Side-chain replacements in a minibinder against a CdiA C-terminal domain

A tryptophan on a strand near the end of the target chain was the landmark of this site, with a phenylalanine next to it and a helix of mixed nonpolar and charged residues nearby. The target was a tRNA nuclease CdiA C-terminal domain-containing protein from Corynebacterium, possibly just one domain of it, and the binder was a 90-residue miniprotein.

Target sequence: MYDNSDTSKFTAIKQLPQNGRERLVYESEQRIINWLNSNVAKSVQRIGRIDDLDAPAPSTLPDIVVDDRTAVIKTVHSKESIVKRAAWAVLQSRMMIFDARGADGRNLVGEKDIEAGMRQAVQDYGMNIDLIIVFNNDATLFWEAES

Starting binder: MKTLLEKFLEKFAKTPEEYEAIVKRLKEIKKEIKKKAKKGSEPRFLDKVQVTKEGLLITMRFYEIYKGEKKVSVFKFYLGWDGSLEFLPV

A model of the two together, with the target as the first chain:
Amino acid sequence: MYDNSDTSKFTAIKQLPQNGRERLVYESEQRIINWLNSNVAKSVQRIGRIDDLDAPAPSTLPDIVVDDRTAVIKTVHSKESIVKRAAWAVLQSRMMIFDARGADGRNLVGEKDIEAGMRQAVQDYGMNIDLIIVFNNDATLFWEAES
Amino acid sequence: MKTLLEKFLEKFAKTPEEYEAIVKRLKEIKKEIKKKAKKGSEPRFLDKVQVTKEGLLITMRFYEIYKGEKKVSVFKFYLGWDGSLEFLPV
């Protein structure tokens, strides 16, 4: 099994998006990266293509490296999308970031639905999660593991 | 290495004394919970933290894994910047 927690194997390949939707997603991710650099990390790097013939498909890879940890970013738009995307996220990294905002900056998911979806996700996958950060306009909600 | 919570506390606490008191109190709470864990279990916390103007609202999930069985305990409390501590219904 490919070890997604081992950051030494990831190669950053910078590719700018070519269409408007991909650009909006890229810019949304960049806002998250900037926030992380300002608040939690000294270095945040996008993960590019892995030059390893045994590497898993790109959809199973983390999205960024935050200092010495990989992390995955998922946009969420409902209680159900939180649970579904958490199931995929735990396959990609032990650190996950859920963005509950749209491209226009408005919250896509209400507080009650975030709470319900996250309760289910941590119930199902909490032993596989070291850190969750949920971004809405407040950006101060997180779950953090400790032994 | 500092946790995310500790990094946020450095930004929100008004004085180093507020920061140290809150961090110490959280460690004491976790220490007491660990003492009551089933002997031989694997303890693990997953803490939900919500930062408010007046303090921290924390929902603490404590996992005990013993012989393949998972027991989860949930504690909810408010920890004010003024040092107040109030346990809340889960």
């Amino acid at each position: 099994m490919y070890d997604n927690s081992d950051t030494s194997k990831f190669t950053a390949i910078k590719q700018l998006p070519q269409n408007g939707r991909e650009r909006l997603v890229y810019e949304s991710e960049q806002r998250i990266i900037n926030w992380l650099n300002s608040n939690v990390a000294k270095s945040v790097q996008r993960i590019g293509r892995i030059d390893d013939l045994d590497a898993p498909a790109p959809s199973t890879l983390p999205d960024i490296v935050v200092d010495d940890r990989t992390a995955v970013i998922k946009t969420v738009h409902s209680k159900e999308s939180i649970v579904k995307r958490a199931a995929w996220a735990v396959l990609q990294s032990r650190m996950m970031i859920f963005d509950a905002r749209g491209a226009d900056g408005r919250n896509l998911v209400g507080e009650k639905d975030i709470e319900a979806g996250m309760r289910q996700a941590v119930q199902d996958y909490g032993m596989n999660i070291d850190l969750i950060i949920v971004f809405n306009n407040d950006a101060t909600l997180f779950w953090e593991a400790e032994s | 290495m500092k946790t995310l919570l500790e990094k946020f506390l450095e930004k929100f606490a008004k004085t180093p004394e507020e920061y140290e008191a809150i961090v110490k109190r959280l460690k004491e709470i976790k220490k007491e919970i660990k003492k009551k864990a089933k002997k031989g279990s694997e303890p693990r916390f997953l803490d939900k933290v919500q930062v408010t103007k007046e303090g921290l609202l924390i929902t603490m999930r404590f996992y005990e894994i013993y012989k393949g069985e998972k027991k989860v305990s949930v504690f909810k409390f408010y920890l004010g910047w003024d040092g107040s501590l109030e346990f809340l219904p889960v």

Every structure and outcome here came from computational prediction, and none was measured in an experiment.

In the starting model, the binder's first strand paired with the target strand carrying that tryptophan, W143, and its neighbor F142. The binder's first helix covered target W35, V40 and F142, while its second strand reached target V122, G126 and M127. Each mutant was made from the best design so far, called the parent, and compared with it.

The pair L5F and K48E was predicted to weaken binding greatly. In the parent, L5 on the first helix lay against target F142, and K48 on the first strand formed a salt bridge with target E115 while touching L141 and W143. The mutant could not be placed reliably on the target. A glutamate facing E115 may have been repelled, or the larger ring at position 5 may have crowded the interface. Neither replacement was kept.

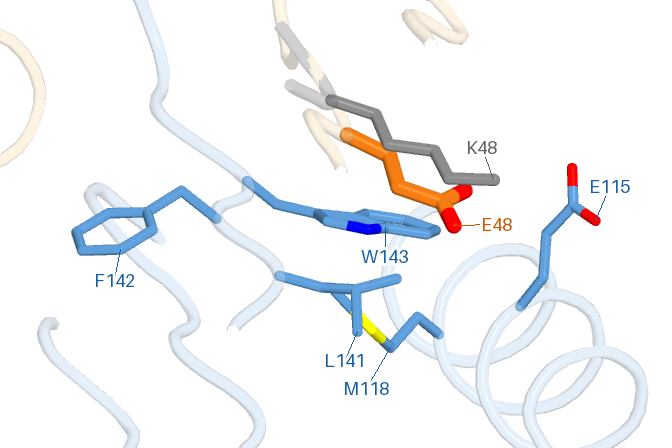
Binder K48E near target E115, L141 and W143, with the old side chain in gray, the new one in orange and target residues in blue. These views use one predicted model apiece and draw its polar contacts as dashes; some don't hold up in repeat predictions, and the text doesn't count them.

Together, K48L and Y63F were predicted to strengthen binding by a wide margin. The binder shifted on the target. L48 gave up the lysine's salt bridge and settled against target E111, F135 and L141. On the second strand, Y63 had rested on the target loop at G126 and M127, whereas F63 sat among M118, R119, V122 and W143. Binder L4 also moved, leaving target V40, L131 and I133 for M95 and D130. Shedding a charge and a hydroxyl plausibly suited these largely nonpolar surfaces, although the shares of the two replacements could not be separated. This mutant became the parent.

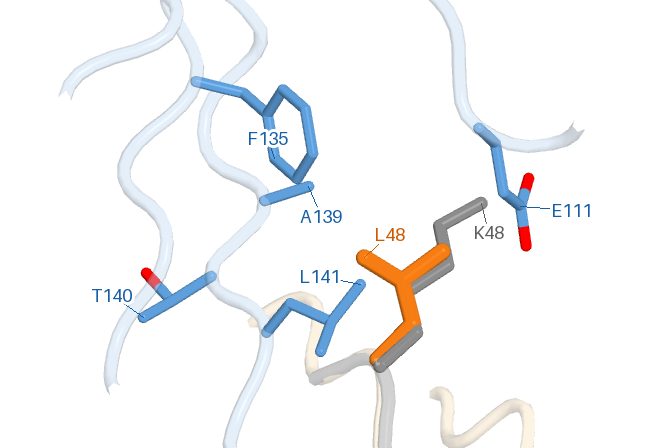
Binder K48L with target E111, F135 and L141, the old binder superimposed on the new pose.

K70V, on the third strand, was predicted to strengthen binding. The lysine had touched target V122 and Q123. Valine retained both, and added packing and a backbone hydrogen bond with target R119. Side chains branched at the beta carbon favor strands, and removing a positive charge may also have eased the approach to the arginine. K70V was carried forward with K48L and Y63F in the new parent.

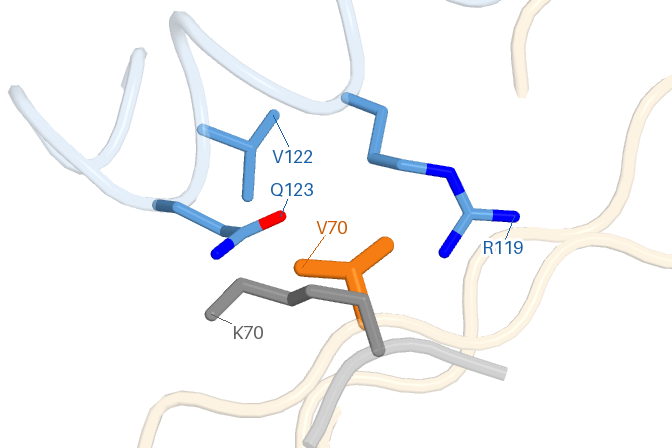
Binder K70V beside target R119, V122 and Q123.

P43K with G68N left predicted binding about the same. Position 43 on the first strand went from no consistent contact to grazing target E146. In a binder loop, N68 made a backbone hydrogen bond to target Q123, which glycine had only brushed, while binder V70 lost touch with target V122. An extra hydrogen bond need not be a net gain, since exposed polar groups already bond with water. The parent was retained.

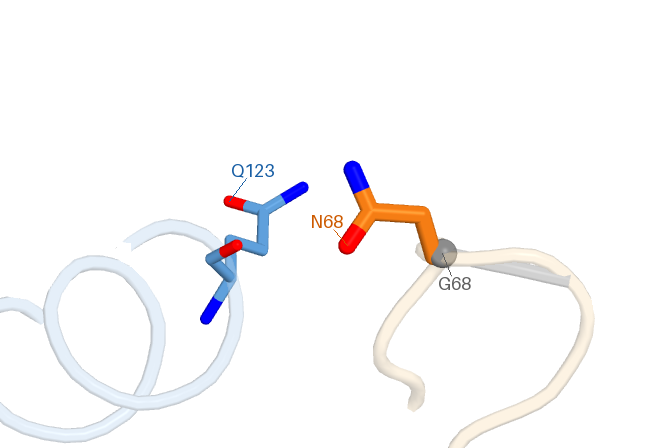
Binder G68N next to target Q123.

K71W made no appreciable difference to predicted binding and was set aside. Lysine and tryptophan alike only skimmed target R119. Consecutive side chains on a strand point to opposite faces, so this neighbor of binder V70 probably directed its new ring away from the interface.

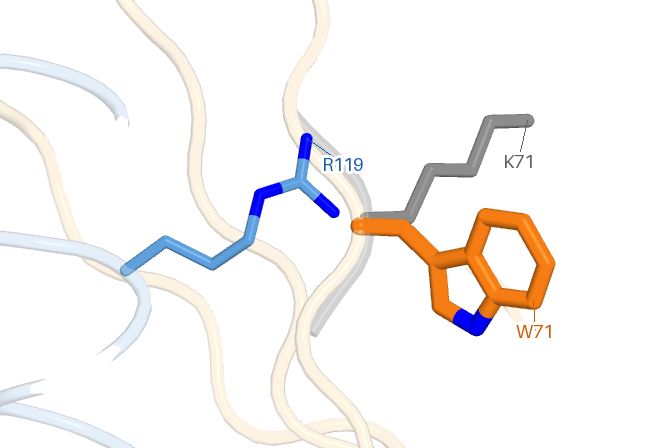
Binder K71W and target R119.

With L4I, in the first helix, predicted binding held level. Isoleucine preserved the leucine's contacts with target M95, D130 and I132 and also reached F142, and binder L5 gained a backbone hydrogen bond to target E144. The patch seemed to accept either aliphatic shape, and the parent kept its leucine.

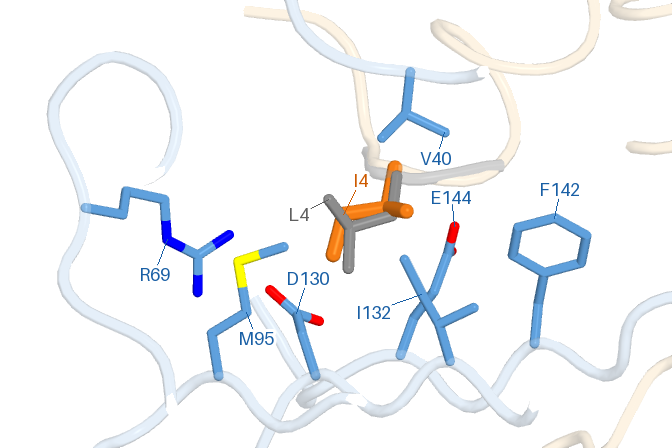
Binder L4I among target M95, D130, I132 and F142.

V70T was predicted neither to strengthen nor to weaken binding. Threonine maintained the packing and backbone hydrogen bond with target R119 but let go of V122 and Q123. Because threonine is also uncharged and beta-branched, this suggested that those traits and the R119 contact mattered more than a wholly nonpolar side chain. Valine stayed in the parent.

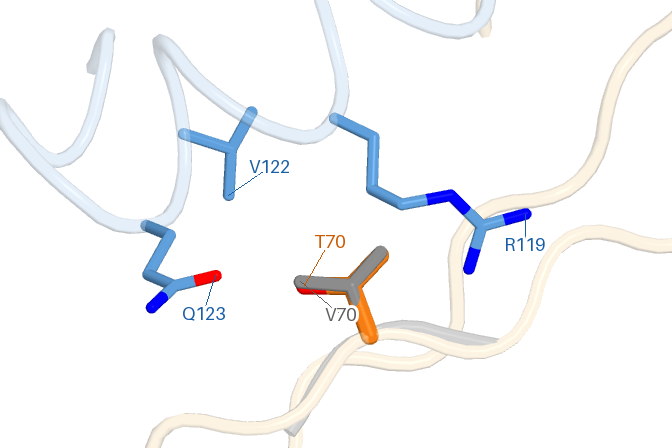
Binder V70T alongside target R119, V122 and Q123.

Predicted binding was essentially unchanged by D47S. This first-strand residue paired with target F142 through backbone hydrogen bonding, which serine supplied just as aspartate had. A contact made by the main chain often leaves the side chain free to vary. A salt bridge also appeared between binder K30 and target E144, without evident benefit, and the replacement was not adopted.

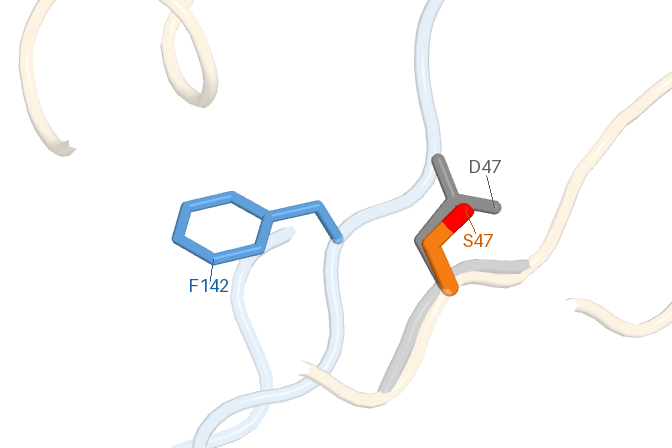
Binder D47S opposite target F142.

The mutant carrying K11T and F45M matched the parent in predicted binding and did not displace it. On the first helix, K11 had hydrogen-bonded to the target backbone at N37 and A41. The shorter threonine bonded to the backbone of N39 instead and still leaned on that residue. On the first strand, position 45 made only glancing contact with target F142, W143 and E144 with either side chain, and binder Q50 slipped away from target D138.

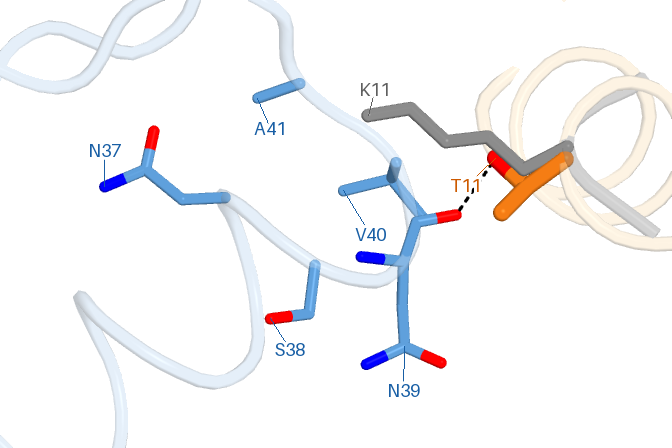
Binder K11T near target N37, N39 and A41.

L5V had little effect on predicted binding. Valine lay against target F142 as leucine had, and its backbone made a hydrogen bond to target E144. A smaller aliphatic group was apparently enough at this helix position, but it offered no advantage and was not carried forward.

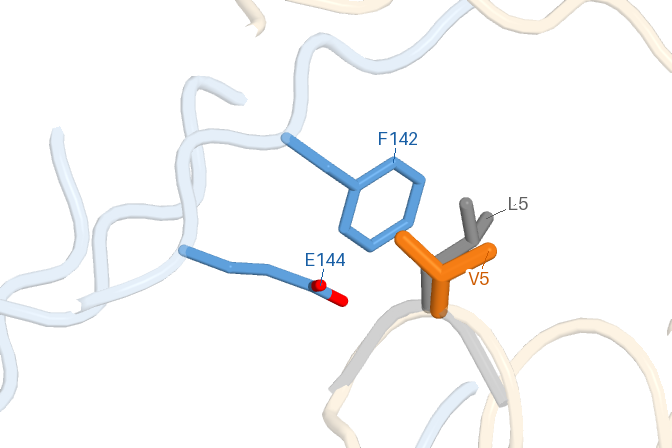
Binder L5V with target F142 and E144.

Combining M1R and V49S was predicted to weaken binding sharply. Binder M1 had made no lasting contact, whereas V49 on the first strand had paired its backbone with target T140 and set its side chain against F142. No dependable pose emerged for the mutant, which was dropped. Serine offers less nonpolar surface and favors strands less than valine, making V49S the likelier cause, though an effect of the arginine could not be excluded.

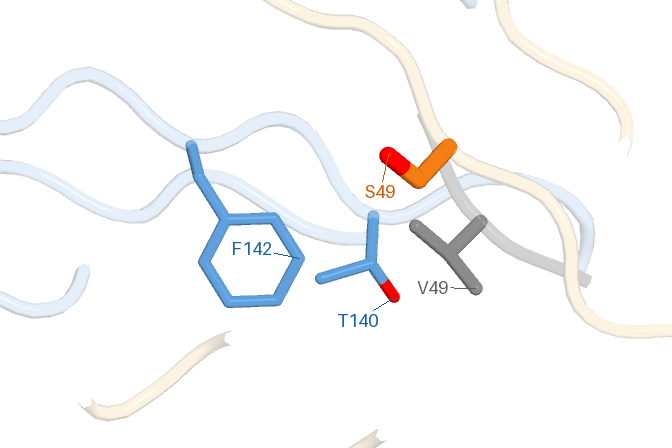
Binder V49S beside target T140 and F142.

F8H and E42N together were neutral for predicted binding. On the first helix, F8 had touched target W35, N39, V40 and F142. Histidine held on to N39 and F142 and hydrogen-bonded to the N39 backbone. On the first strand, N42 exchanged a close approach of like charges for a hydrogen bond with target E146. Small gains may have offset lost packing, or neither position may have mattered much. The parent stood.

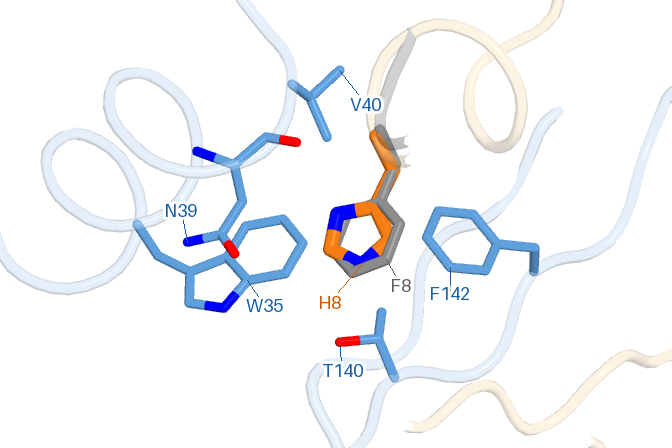
Binder F8H among target W35, N39, V40 and F142.

F63Q was predicted to weaken binding severely. The phenylalanine had filled the space between target M118, R119, V122 and W143, and with glutamine there the model found no convincing placement for the binder. As a single replacement, this tied the loss directly to position 63. A flexible polar amide presumably could not stand in for a flat hydrophobic ring between the target's helix and its tryptophan. F63 remained.

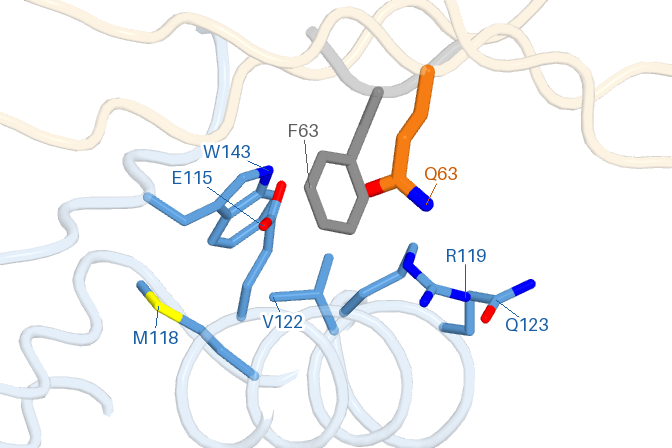
Binder F63Q with target M118, R119, V122 and W143.

F8Q scarcely altered predicted binding. Glutamine lost the ring's contacts with target W35, N39 and V40 and kept only F142. Meanwhile, binder K11 picked up target V40 and A41, and binder M1 reached target R69. The same chemical exchange thus had very different consequences at positions 8 and 63, although both rings had looked well packed. The parent was unchanged.

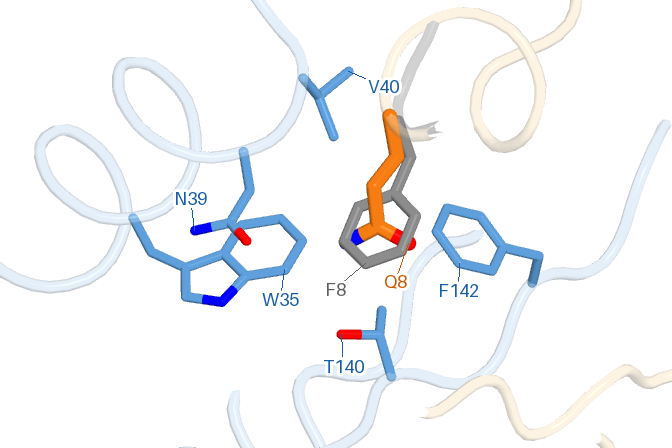
Binder F8Q near target W35, N39, V40 and F142.

For F12L with P43V, the prediction was binding comparable to the parent's. Leucine gave up the contact that F12 had made from the first helix to target N39, and position 43 had no regular partner as either proline or valine. Among small adjustments elsewhere, binder V51 gained a backbone pairing with target D138 and binder V70 lost target V122. The F12 contact appeared dispensable, and neither replacement was taken up.

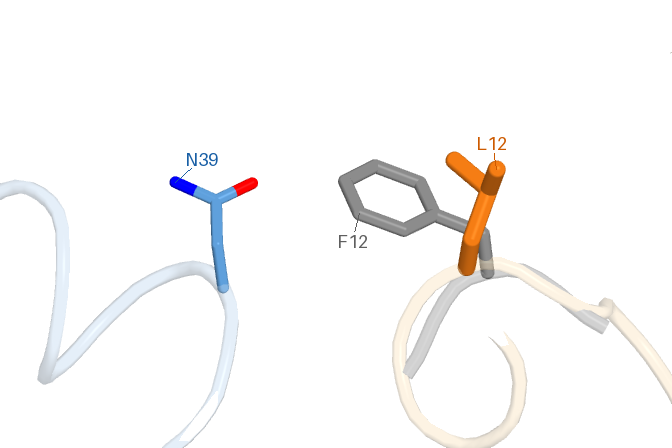
Binder F12L next to target N39.

F8M paired with R61A was predicted to weaken binding substantially. Methionine still touched target W35, V40 and F142, losing only N39. On the second strand, R61 had formed salt bridges with target E111 and E115, while alanine merely grazed V122 and W143. The binder changed position, and its L4 left target M95 and I132. Since position 8 had tolerated histidine and glutamine, the lost salt bridges were the more plausible explanation, but R61A was never tested alone. The mutant was discarded.

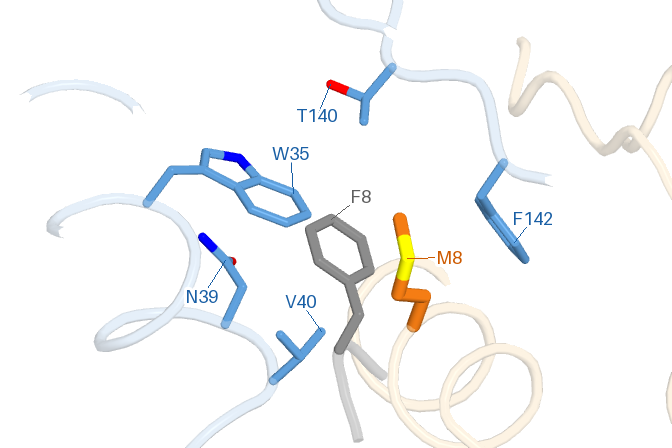
Binder F8M alongside target W35, V40 and F142.

D47E and V72I produced no clear change in predicted binding. E47 kept the backbone pairing with target F142, although its longer side chain brought a negative charge close to target E144. On the third strand, isoleucine rested on target E115 and R119 just as valine had. Both conservative replacements preserved the existing contacts, and the parent was kept.

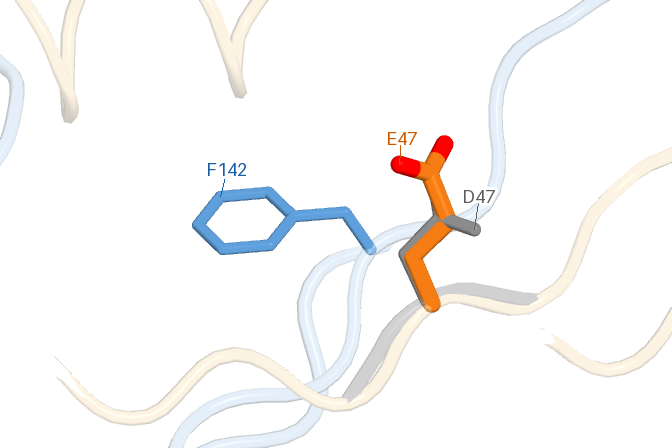
Binder D47E opposite target F142.

The best design overall carried K48L, Y63F and K70V, and was predicted to bind far more strongly than the starting binder.

Final binder: MKTLLEKFLEKFAKTPEEYEAIVKRLKEIKKEIKKKAKKGSEPRFLDLVQVTKEGLLITMRFFEIYKGEVKVSVFKFYLGWDGSLEFLPV

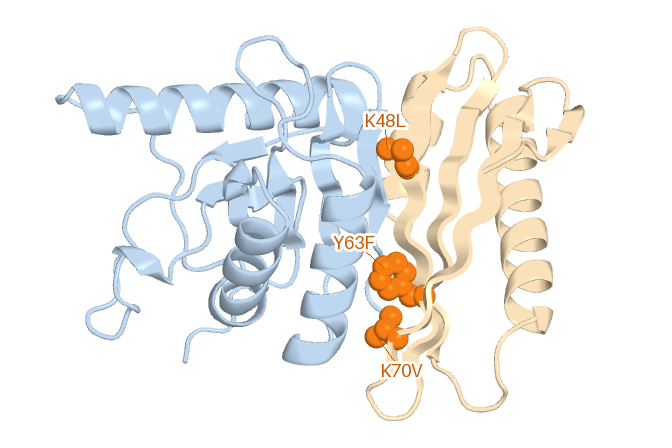
The whole final complex, with the target in pale blue, the binder in pale orange and the side chains that differ from the start as orange spheres.

Taken together, the predictions favored a binder that paired its first strand with target T140 and F142, through the backbones of positions 49 and 47, and laid nonpolar side chains around that pairing. They favored phenylalanine at binder position 63 against target M118, V122 and W143, leucine at 48 against target F135 and L141, and valine at 49 against target F142. Along the target helix, they favored arginine at binder position 61 facing E111 and E115, and a small, uncharged, beta-branched residue at 70 beside R119. The evidence for positions 63 and 70 included single replacements, while that for 48, 49 and 61 came only from pairs.

Binder positions 4 and 5 accepted other aliphatic residues, and positions 8, 11, 12, 47 and 71 were among those that varied without predicted gain or loss. The predictions argued most directly against a polar replacement such as glutamine at 63. More tentatively, they argued against an acidic residue at 48, a small polar one at 49 and removal of the positive charge at 61.